# Side-chain requirements for a minibinder against Csm2

A binder to the CRISPR system Cms protein Csm2 from Chloroflexota faces a mixed chemical problem. The largely helical site places nonpolar and aromatic side chains close to acidic and basic ones, so covering the former risks stripping water from the latter without offering anything in return.

The target sequence, possibly a single domain of the protein, is: MGAVIRKRKINKGGRMSTVKEIMNADSSGKEMVTFSDAKGKELARDLKRSQIRNIFAEARKIESEWGMSSSAAMRSLNMLKPKLAYQAKRHKEVEPLRLVLVEAIDEVGNAKTEGEREQKFQRFMDLFESILAYHRFHGGN

The starting 64-residue minibinder is: SDARELVEMLVRLARRQLREVRANGLPVSALDPFFERLAPVLGAQAGDFESREEARRFLRRVAS

Backbone model:
């Protein structure tokens, strides 16, 4: 069934399906760290540690907001997308990170209940932190 | 401080994954592939571990 033809969703080269899988399945975190290892290595070539840390700091602020008001935090999370687009326009080395984060943010927004949304937000933070760790491991500066 | 910062990130990540596995009703052993992937990062950065397995045991212990 559709295995072959540009059904593309779960095709071998499915990078988008990999982020979706991390956000929606990946019960043990194995897919997350495998993906983050490769992505962190890719990013380490040109993305500086200060750049990725500054973006992560925004995510941490949103995490703090979540404890106070999940609706306000979700609004802030959605606003991260245009901020990332602007940053990637000015700094091309941000683009590979932006694509991952935007896809993950969209999965948070697709959650059907508040509990699911909170769980997906935690997955987003885990993924981002994992990428940050592997960026560091692969010599990002 | 860079190594310390990385170790702290790995510990937080390990603890979050343990909570997820438990919340999903999975045994802690389901994290073995996850720990295997993280152990080299810890070993390369912390410098205190003589083997990947020693680093993996450390992560499992602190996640508990």
């Amino acid at each position: 069934m559709g295995a072959v033809i540009r059904k593309r969703k779960i095709n071998k080269g499915g990078r988008m399906s990999t982020v979706k899988e991390i956000m929606n399945a990946d019960s043990s975190g194995k897919e997350m760290v495998t993906f983050s290892d490769a992505k962190g290595k890719e990013l380490a070539r040109d993305l500086k540690r200060s750049q990725i840390r500054n973006i992560f700091a925004e995510a941490r602020k949103i995490e703090s907001e979540w404890g106070m008001s999940s609706s306000a935090a979700m609004r802030s999370l959605n606003m991260l997308k245009p901020k990332l687009a602007y940053q990637a326009k000015r700094h091309k080395e941000v683009e590979p990170l932006r694509l991952v984060l935007v896809e993950a943010i969209d999965e948070v927004g697709n959650a059907k209940t508040e509990g699911e949304r909170e769980q997906k937000f935690q997955r987003f933070m885990d993924l981002f932190e994992s990428i940050l760790a592997y960026h560091r491991f692969h010599g990002g500066n | 401080s860079d190594a310390r910062e990385l170790v702290e990130m790995l510990v937080r990540l390990a603890r979050r994954q343990l909570r997820e596995v438990r919340a999903n009703g999975l045994p802690v052993s389901a994290l073995d592939p996850f720990f295997e992937r993280l152990a080299p990062v810890l070993g390369a950065q912390a410098g205190d571990f003589e083997s990947r397995e020693e680093a993996r045991r450390f992560l499992r212990r602190v996640a508990s």

Every structure here is a prediction, and every statement about binding is deduced from those predictions without any measurement.

Initially, the binder's first helix runs along target residues Asp126 to Arg136, while its second meets target Val33, Tyr134 and Phe137. Each design is built from, and compared with, the baseline, meaning the best design up to that point.

## The middle of the first helix

The first design, p.Leu13Val + p.Leu18Gln, is predicted to be strongly deleterious. Binder Leu13 originally rests against target Asp126 and Ser130, whereas Leu18 has no consistent partner. The variant cannot be placed reliably on the target, so contacts offer no explanation. A polar residue at 18 might disturb the binder's own fold, but the two replacements are not separated here.

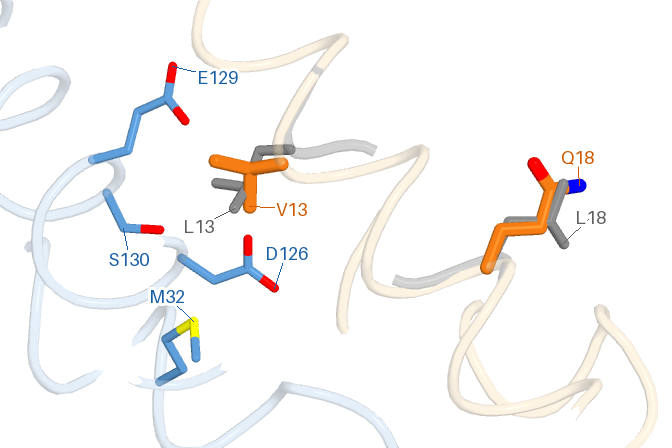
The site of p.Leu13Val + p.Leu18Gln near target Asp126 and Ser130, with old side chains gray, new ones orange and target residues blue. Dashes in these pictures mark polar contacts in a single prediction; a bond that most other predictions lack is treated as absent in the text.

With p.Leu13Thr + p.Arg16Asn, the binder underperforms by a wide margin in silico. Thr13 stays against target Asp126 and adds a hydrogen bond to Glu129, but leaves Ser130. Asn16 retains only a hydrogen bond to target Asp126, where arginine provided packing and a salt bridge. A short, neutral amide is plausibly a poor match for this acidic patch, although threonine may share the cost.

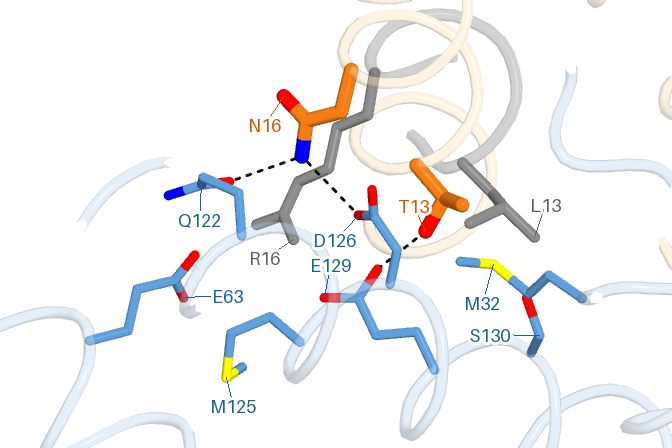
Replacements p.Leu13Thr + p.Arg16Asn, shown with target Asp126, Glu129 and Ser130.

The pair p.Met9Ala + p.Glu20Gln is predicted to destabilize the complex. Alanine no longer reaches target Glu129 and Leu132, against which Met9 lay. Gln20 merely grazes target Gln122 and Arg123, giving up the glutamate's salt bridge to Arg123 and hydrogen bond to Gln119. Either the lost bulk or the lost charge could be responsible.

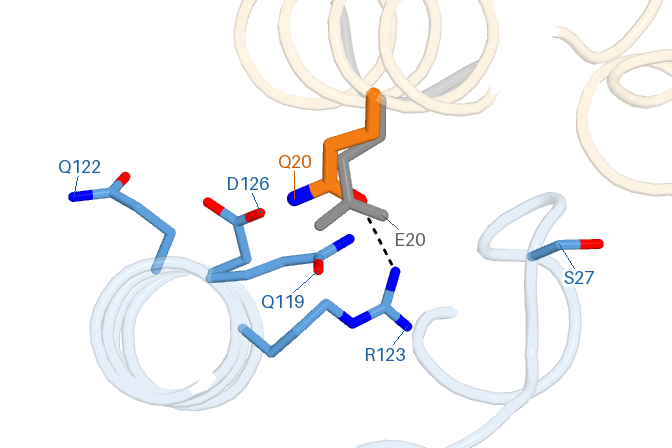
Replacement p.Glu20Gln among target Gln119, Gln122, Arg123 and Asp126.

## The aromatic patch and its neighbours

Combining p.Leu26Arg + p.Val41Pro is predicted to be highly deleterious. In the binder's loop, Arg26 turns a glancing contact with target Ser27 into hydrogen bonds, and Pro41 meets target Tyr134 and Phe137 just as valine did. These contacts do not account for the decline. Proline lacks the amide hydrogen that a helix needs, so strain in the second helix is one possibility; binder Asp2 and Leu6 also stop packing against target Arg136.

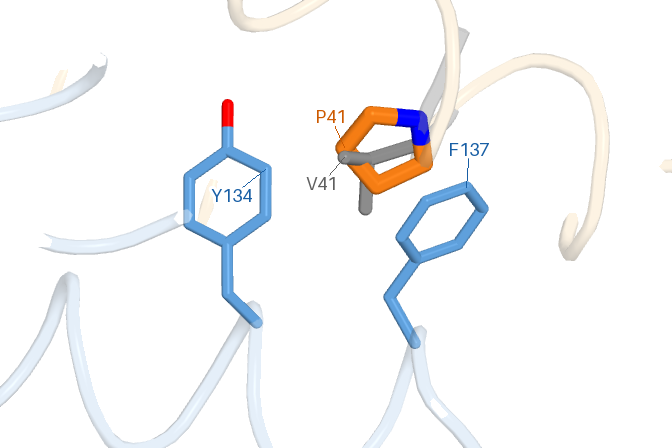
Replacement p.Val41Pro beside target Tyr134 and Phe137.

The design p.Met9Phe + p.Pro33Gly is predicted to be roughly neutral, and the baseline stands. Phe9 keeps target Glu129 but exchanges Leu132 for Ser130, while Gly33 only brushes the target Lys30 that proline leaned on. The binder shifts, bringing its Ala3 and Leu6 against target Phe137 and Tyr134, respectively. Gains and losses may simply cancel.

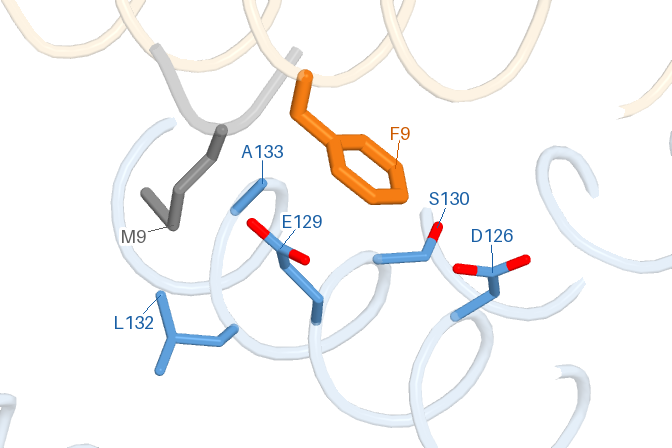
Replacement p.Met9Phe with target Glu129, Ser130 and Leu132.

Near the binder's amino terminus, p.Ala3Lys + p.Glu5Trp underperforms in silico. Lys3, like alanine, scarcely meets target Arg136. Trp5 lies against target Leu132 but forfeits the salt bridge that Glu5 made with target Arg53. Added nonpolar surface may not repay the loss of an acid in this basic region, and the lysine brings further positive charge.

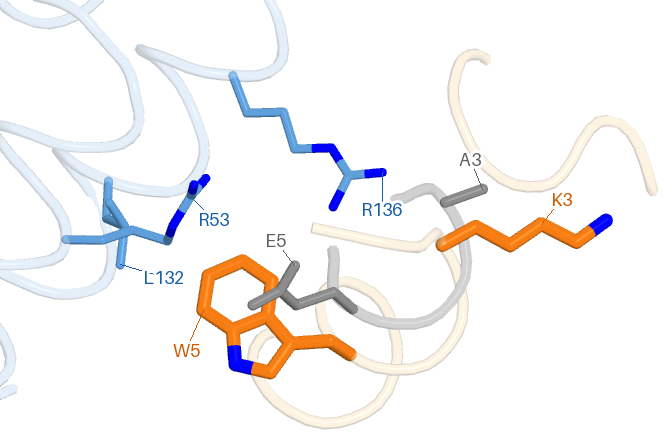
Replacements p.Ala3Lys + p.Glu5Trp near target Arg53, Leu132 and Arg136.

For p.Glu20Asn + p.Arg37Lys, the predicted effect is to destabilize the complex. Binder Lys37 preserves the arginine's salt bridge to target Asp37, its contact with Val33 and its backbone hydrogen bond with Tyr134, losing only Thr34. Asn20 surrenders the glutamate's bonds to target Gln119 and Arg123. The greater disruption is at 20, suggesting that a short, uncharged side chain serves poorly there.

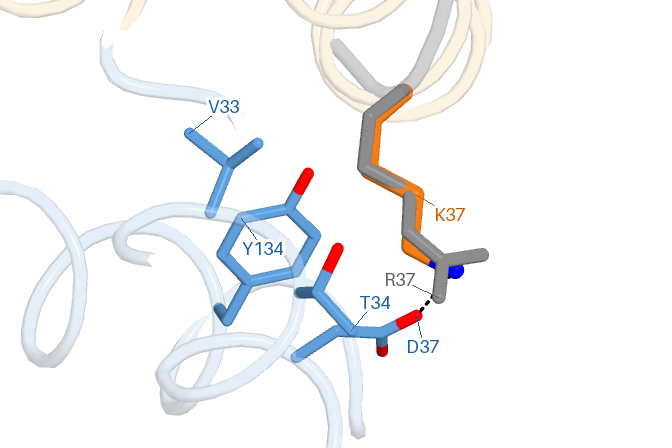
Replacement p.Arg37Lys with target Val33, Thr34, Asp37 and Tyr134.

Introducing p.Leu26Phe + p.Val41Ala is predicted to be severely deleterious, and no dependable binding arrangement emerges. Alanine removes the branched side chain that covered target Tyr134 and Phe137, while phenylalanine enlarges a loop residue that hardly met the target. Both designs altering binder Val41 also alter Leu26, so neither position can be singled out.

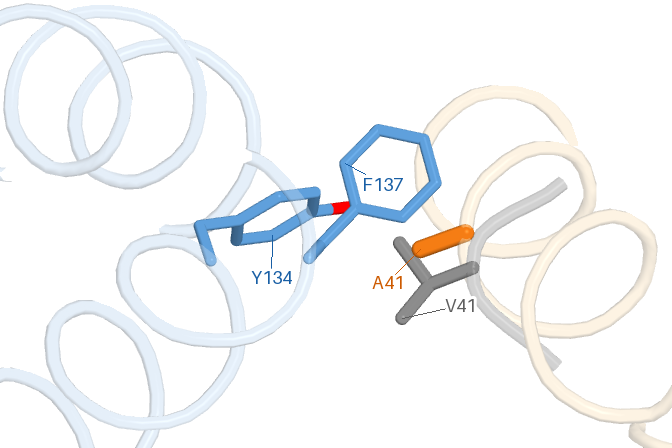
Replacement p.Val41Ala facing target Tyr134 and Phe137.

## The serine loop and the charged surface

The design p.Leu6Ile + p.Gln17His outperforms the baseline in silico and takes its place. Ile6 keeps leucine's contact with target Ala133 but loses Arg136. His17 gives up glutamine's hydrogen bond to target Asp126, retains Met32, and settles against Ser28 and Gly29 in the target's loop. Its flat ring may fit well where glycine leaves room. Binder Glu20 and Asn24 also gain contacts with target Ser27, though neither replacement can be credited alone.

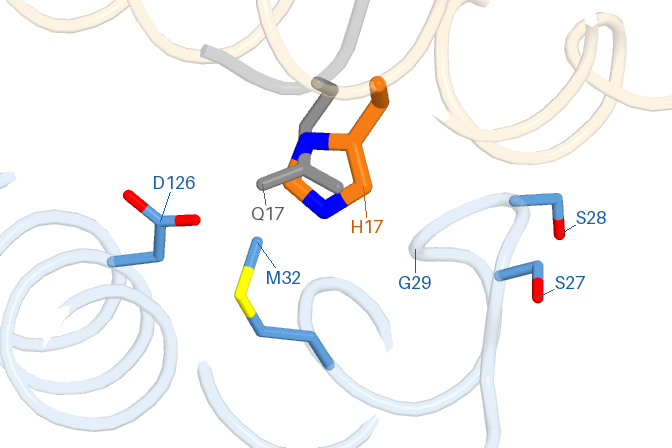
Replacement p.Gln17His with target Ser28, Gly29, Met32 and Asp126.

On this background, p.Glu20Ala + p.Leu31Glu is predicted to destabilize the complex greatly, leaving the binder without a trustworthy placement. In the baseline, Glu20 meets target Ser27 and pairs with Arg123, and Leu31 rests on target Ser28. Alanine offers neither reach nor charge, while glutamate at 31 may upset a nonpolar part of the binder itself.

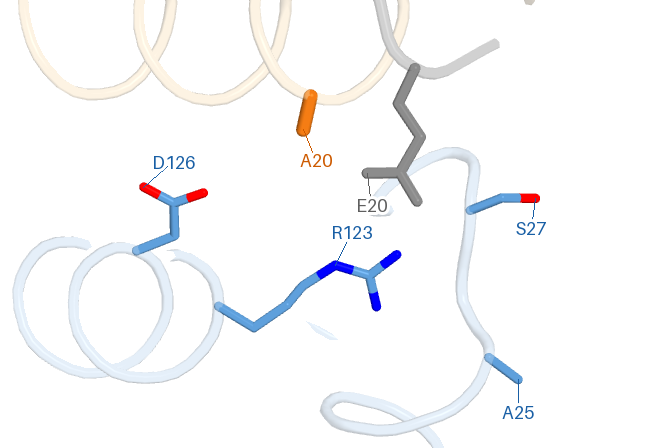
Replacement p.Glu20Ala near target Ser27, Arg123 and Asp126.

The combination p.Glu5Tyr + p.Arg12Asp underperforms markedly in silico. Tyr5 abandons the salt bridge to target Arg53 and only skims Phe56, Arg60 and Leu132. Asp12 removes the arginine's like-charge approach to target Arg60, but also its salt bridge to Glu129, and finds no lasting partner. Losing both ion pairs probably outweighs any relief from repulsion.

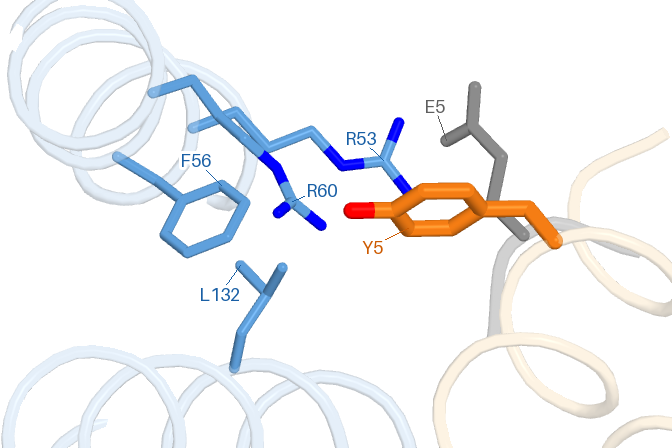
Replacement p.Glu5Tyr among target Arg53, Phe56, Arg60 and Leu132.

The pair p.Leu13Val + p.Glu20Arg is predicted to be beneficial and becomes the baseline. Val13 keeps target Asp126 and trades Ser130 for Glu129. Arg20 lies along target Gln119, Gln122 and Arg123 and forms a salt bridge with Asp126, despite now sharing the charge of glutamate's former partner, Arg123. With both an acid and a base nearby, length and an available counter-charge may matter more than sign. Binder Glu5 also gains target Arg136 as a partner, and Ile6 moves from target Ala133 to Arg136 and Phe137.

Valine at 13 is thus tolerated here, which casts suspicion on p.Leu18Gln in the first design, although the backgrounds differ.

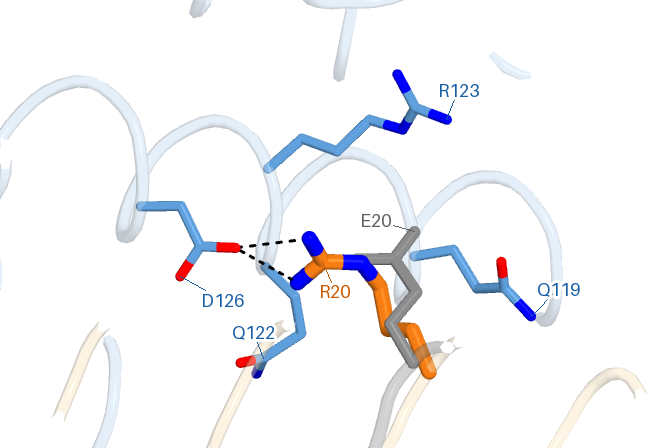
Replacement p.Glu20Arg with target Gln119, Gln122, Arg123 and Asp126, the old binder superimposed on the new pose.

## The second helix and the nonpolar contacts

The single replacement p.Gln45Ile is predicted to stabilize the complex and is carried forward. Both side chains lie against target Phe137, and binder Arg37 gains a contact with target Lys30. Here the improvement belongs to one replacement. The likely reason is that a branched hydrocarbon covers an aromatic ring better than an amide, whose polar atoms prefer water.

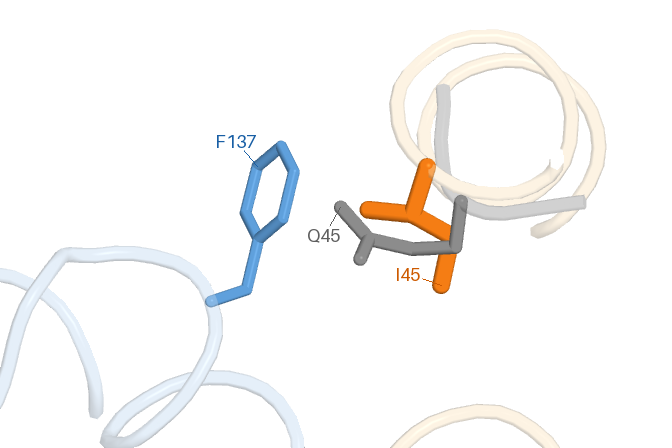
Replacement p.Gln45Ile against target Phe137.

Against this baseline, p.Phe34Leu + p.Arg37Glu is predicted to be deleterious. Binder Phe34 spans target Gly29, Met32 and Val33, whereas leucine reaches only Gly29. Glu37 still meets target Lys30, Val33 and Thr34, but the salt bridge to target Asp37 disappears. Reduced packing and charge reversal could both contribute.

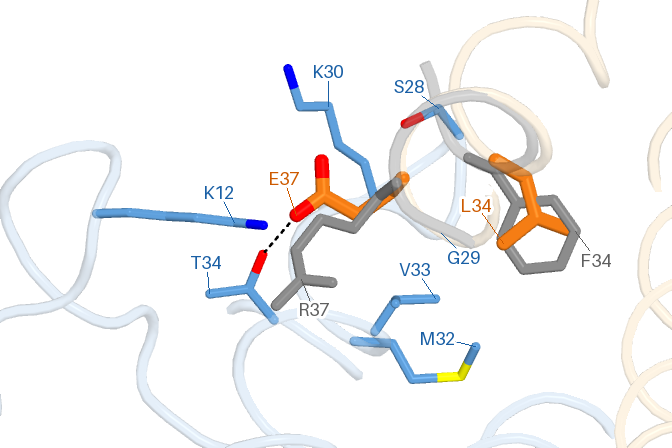
Replacements p.Phe34Leu + p.Arg37Glu with target Gly29, Lys30, Met32, Val33 and Thr34.

The design p.Leu26Lys + p.Phe34Leu underperforms in silico. Binder position 26 has no persistent target contact before or after. Leu34 holds target Gly29 and Val33 but again misses Met32, and binder Arg16 loses its hold on target Met125. The repeated decline suggests that the larger ring fills this surface better, although an indirect effect of lysine remains possible.

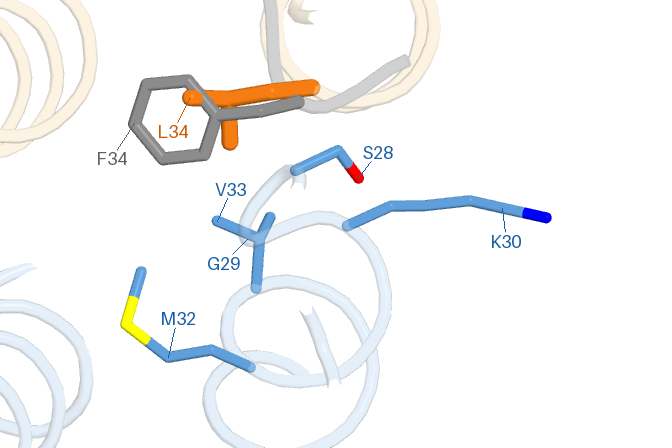
Replacement p.Phe34Leu near target Gly29, Met32 and Val33.

With p.Leu10Phe + p.Leu31Gln, the prediction is strongly deleterious, and the binder's position becomes uncertain. Leu10 sits against target Ala133, where a ring may be too bulky. Leu31 has only slight contact with target Ser28, yet both designs that make it polar fare much worse, hinting at a role in the binder's fold. Neither explanation is tested alone.

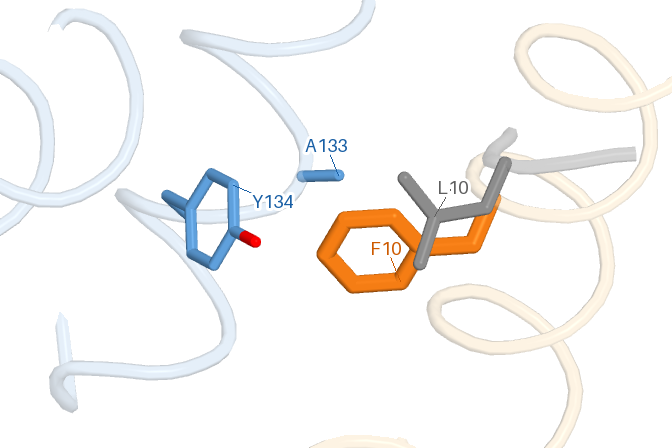
Replacement p.Leu10Phe beside target Ala133 and Tyr134.

## What the site favors

The best design overall carries p.Leu6Ile + p.Leu13Val + p.Gln17His + p.Glu20Arg + p.Gln45Ile. It far outperforms the starting binder in silico, and its interface is predicted with confidence.

Its sequence is: SDAREIVEMLVRVARRHLRRVRANGLPVSALDPFFERLAPVLGAIAGDFESREEARRFLRRVAS

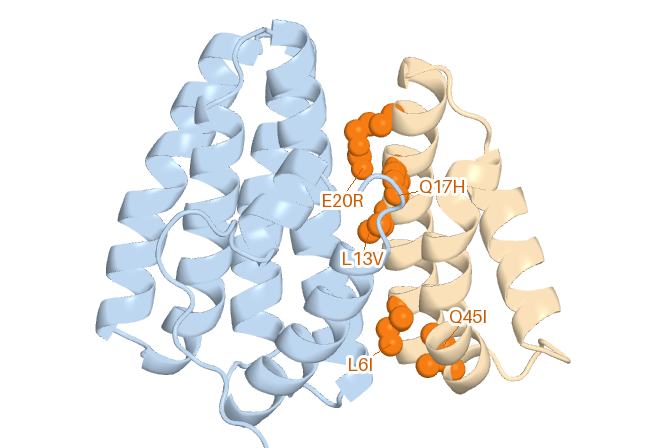
The whole final complex, with the target pale blue, the binder pale orange and side chains that differ from the start as orange spheres.

The predictions favor nonpolar coverage of target Phe137 by binder Ile6, Val41, Ala44 and Ile45, with the most direct evidence at 45. Binder Met9 and Leu10 extend this packing over target Ala133, and Phe34 supplies a broad ring for target Gly29, Met32 and Val33. Compact valine fits at binder position 13, and histidine at 17 meets the backbone of the target's serine loop.

Around these contacts, the predictions favor long, charged side chains. Binder Arg12, Arg16 and Arg20 engage the acidic patch of target Glu63, Asp126 and Glu129, while binder Arg37 pairs with target Asp37. The amino terminus calls for acids, with binder Asp2 and Glu5 meeting target Arg136 and Asp2 also reaching Arg49.

The predictions disfavor aromatics at binder position 5, acids at 12 or 37, shorter neutral residues at 16 or 20, leucine at 34, and proline or alanine at 41. They also counsel caution in replacing binder leucines 10, 18, 26 and 31, even where these have little contact with the target. Because these warnings come from paired replacements, each remains provisional for the individual position.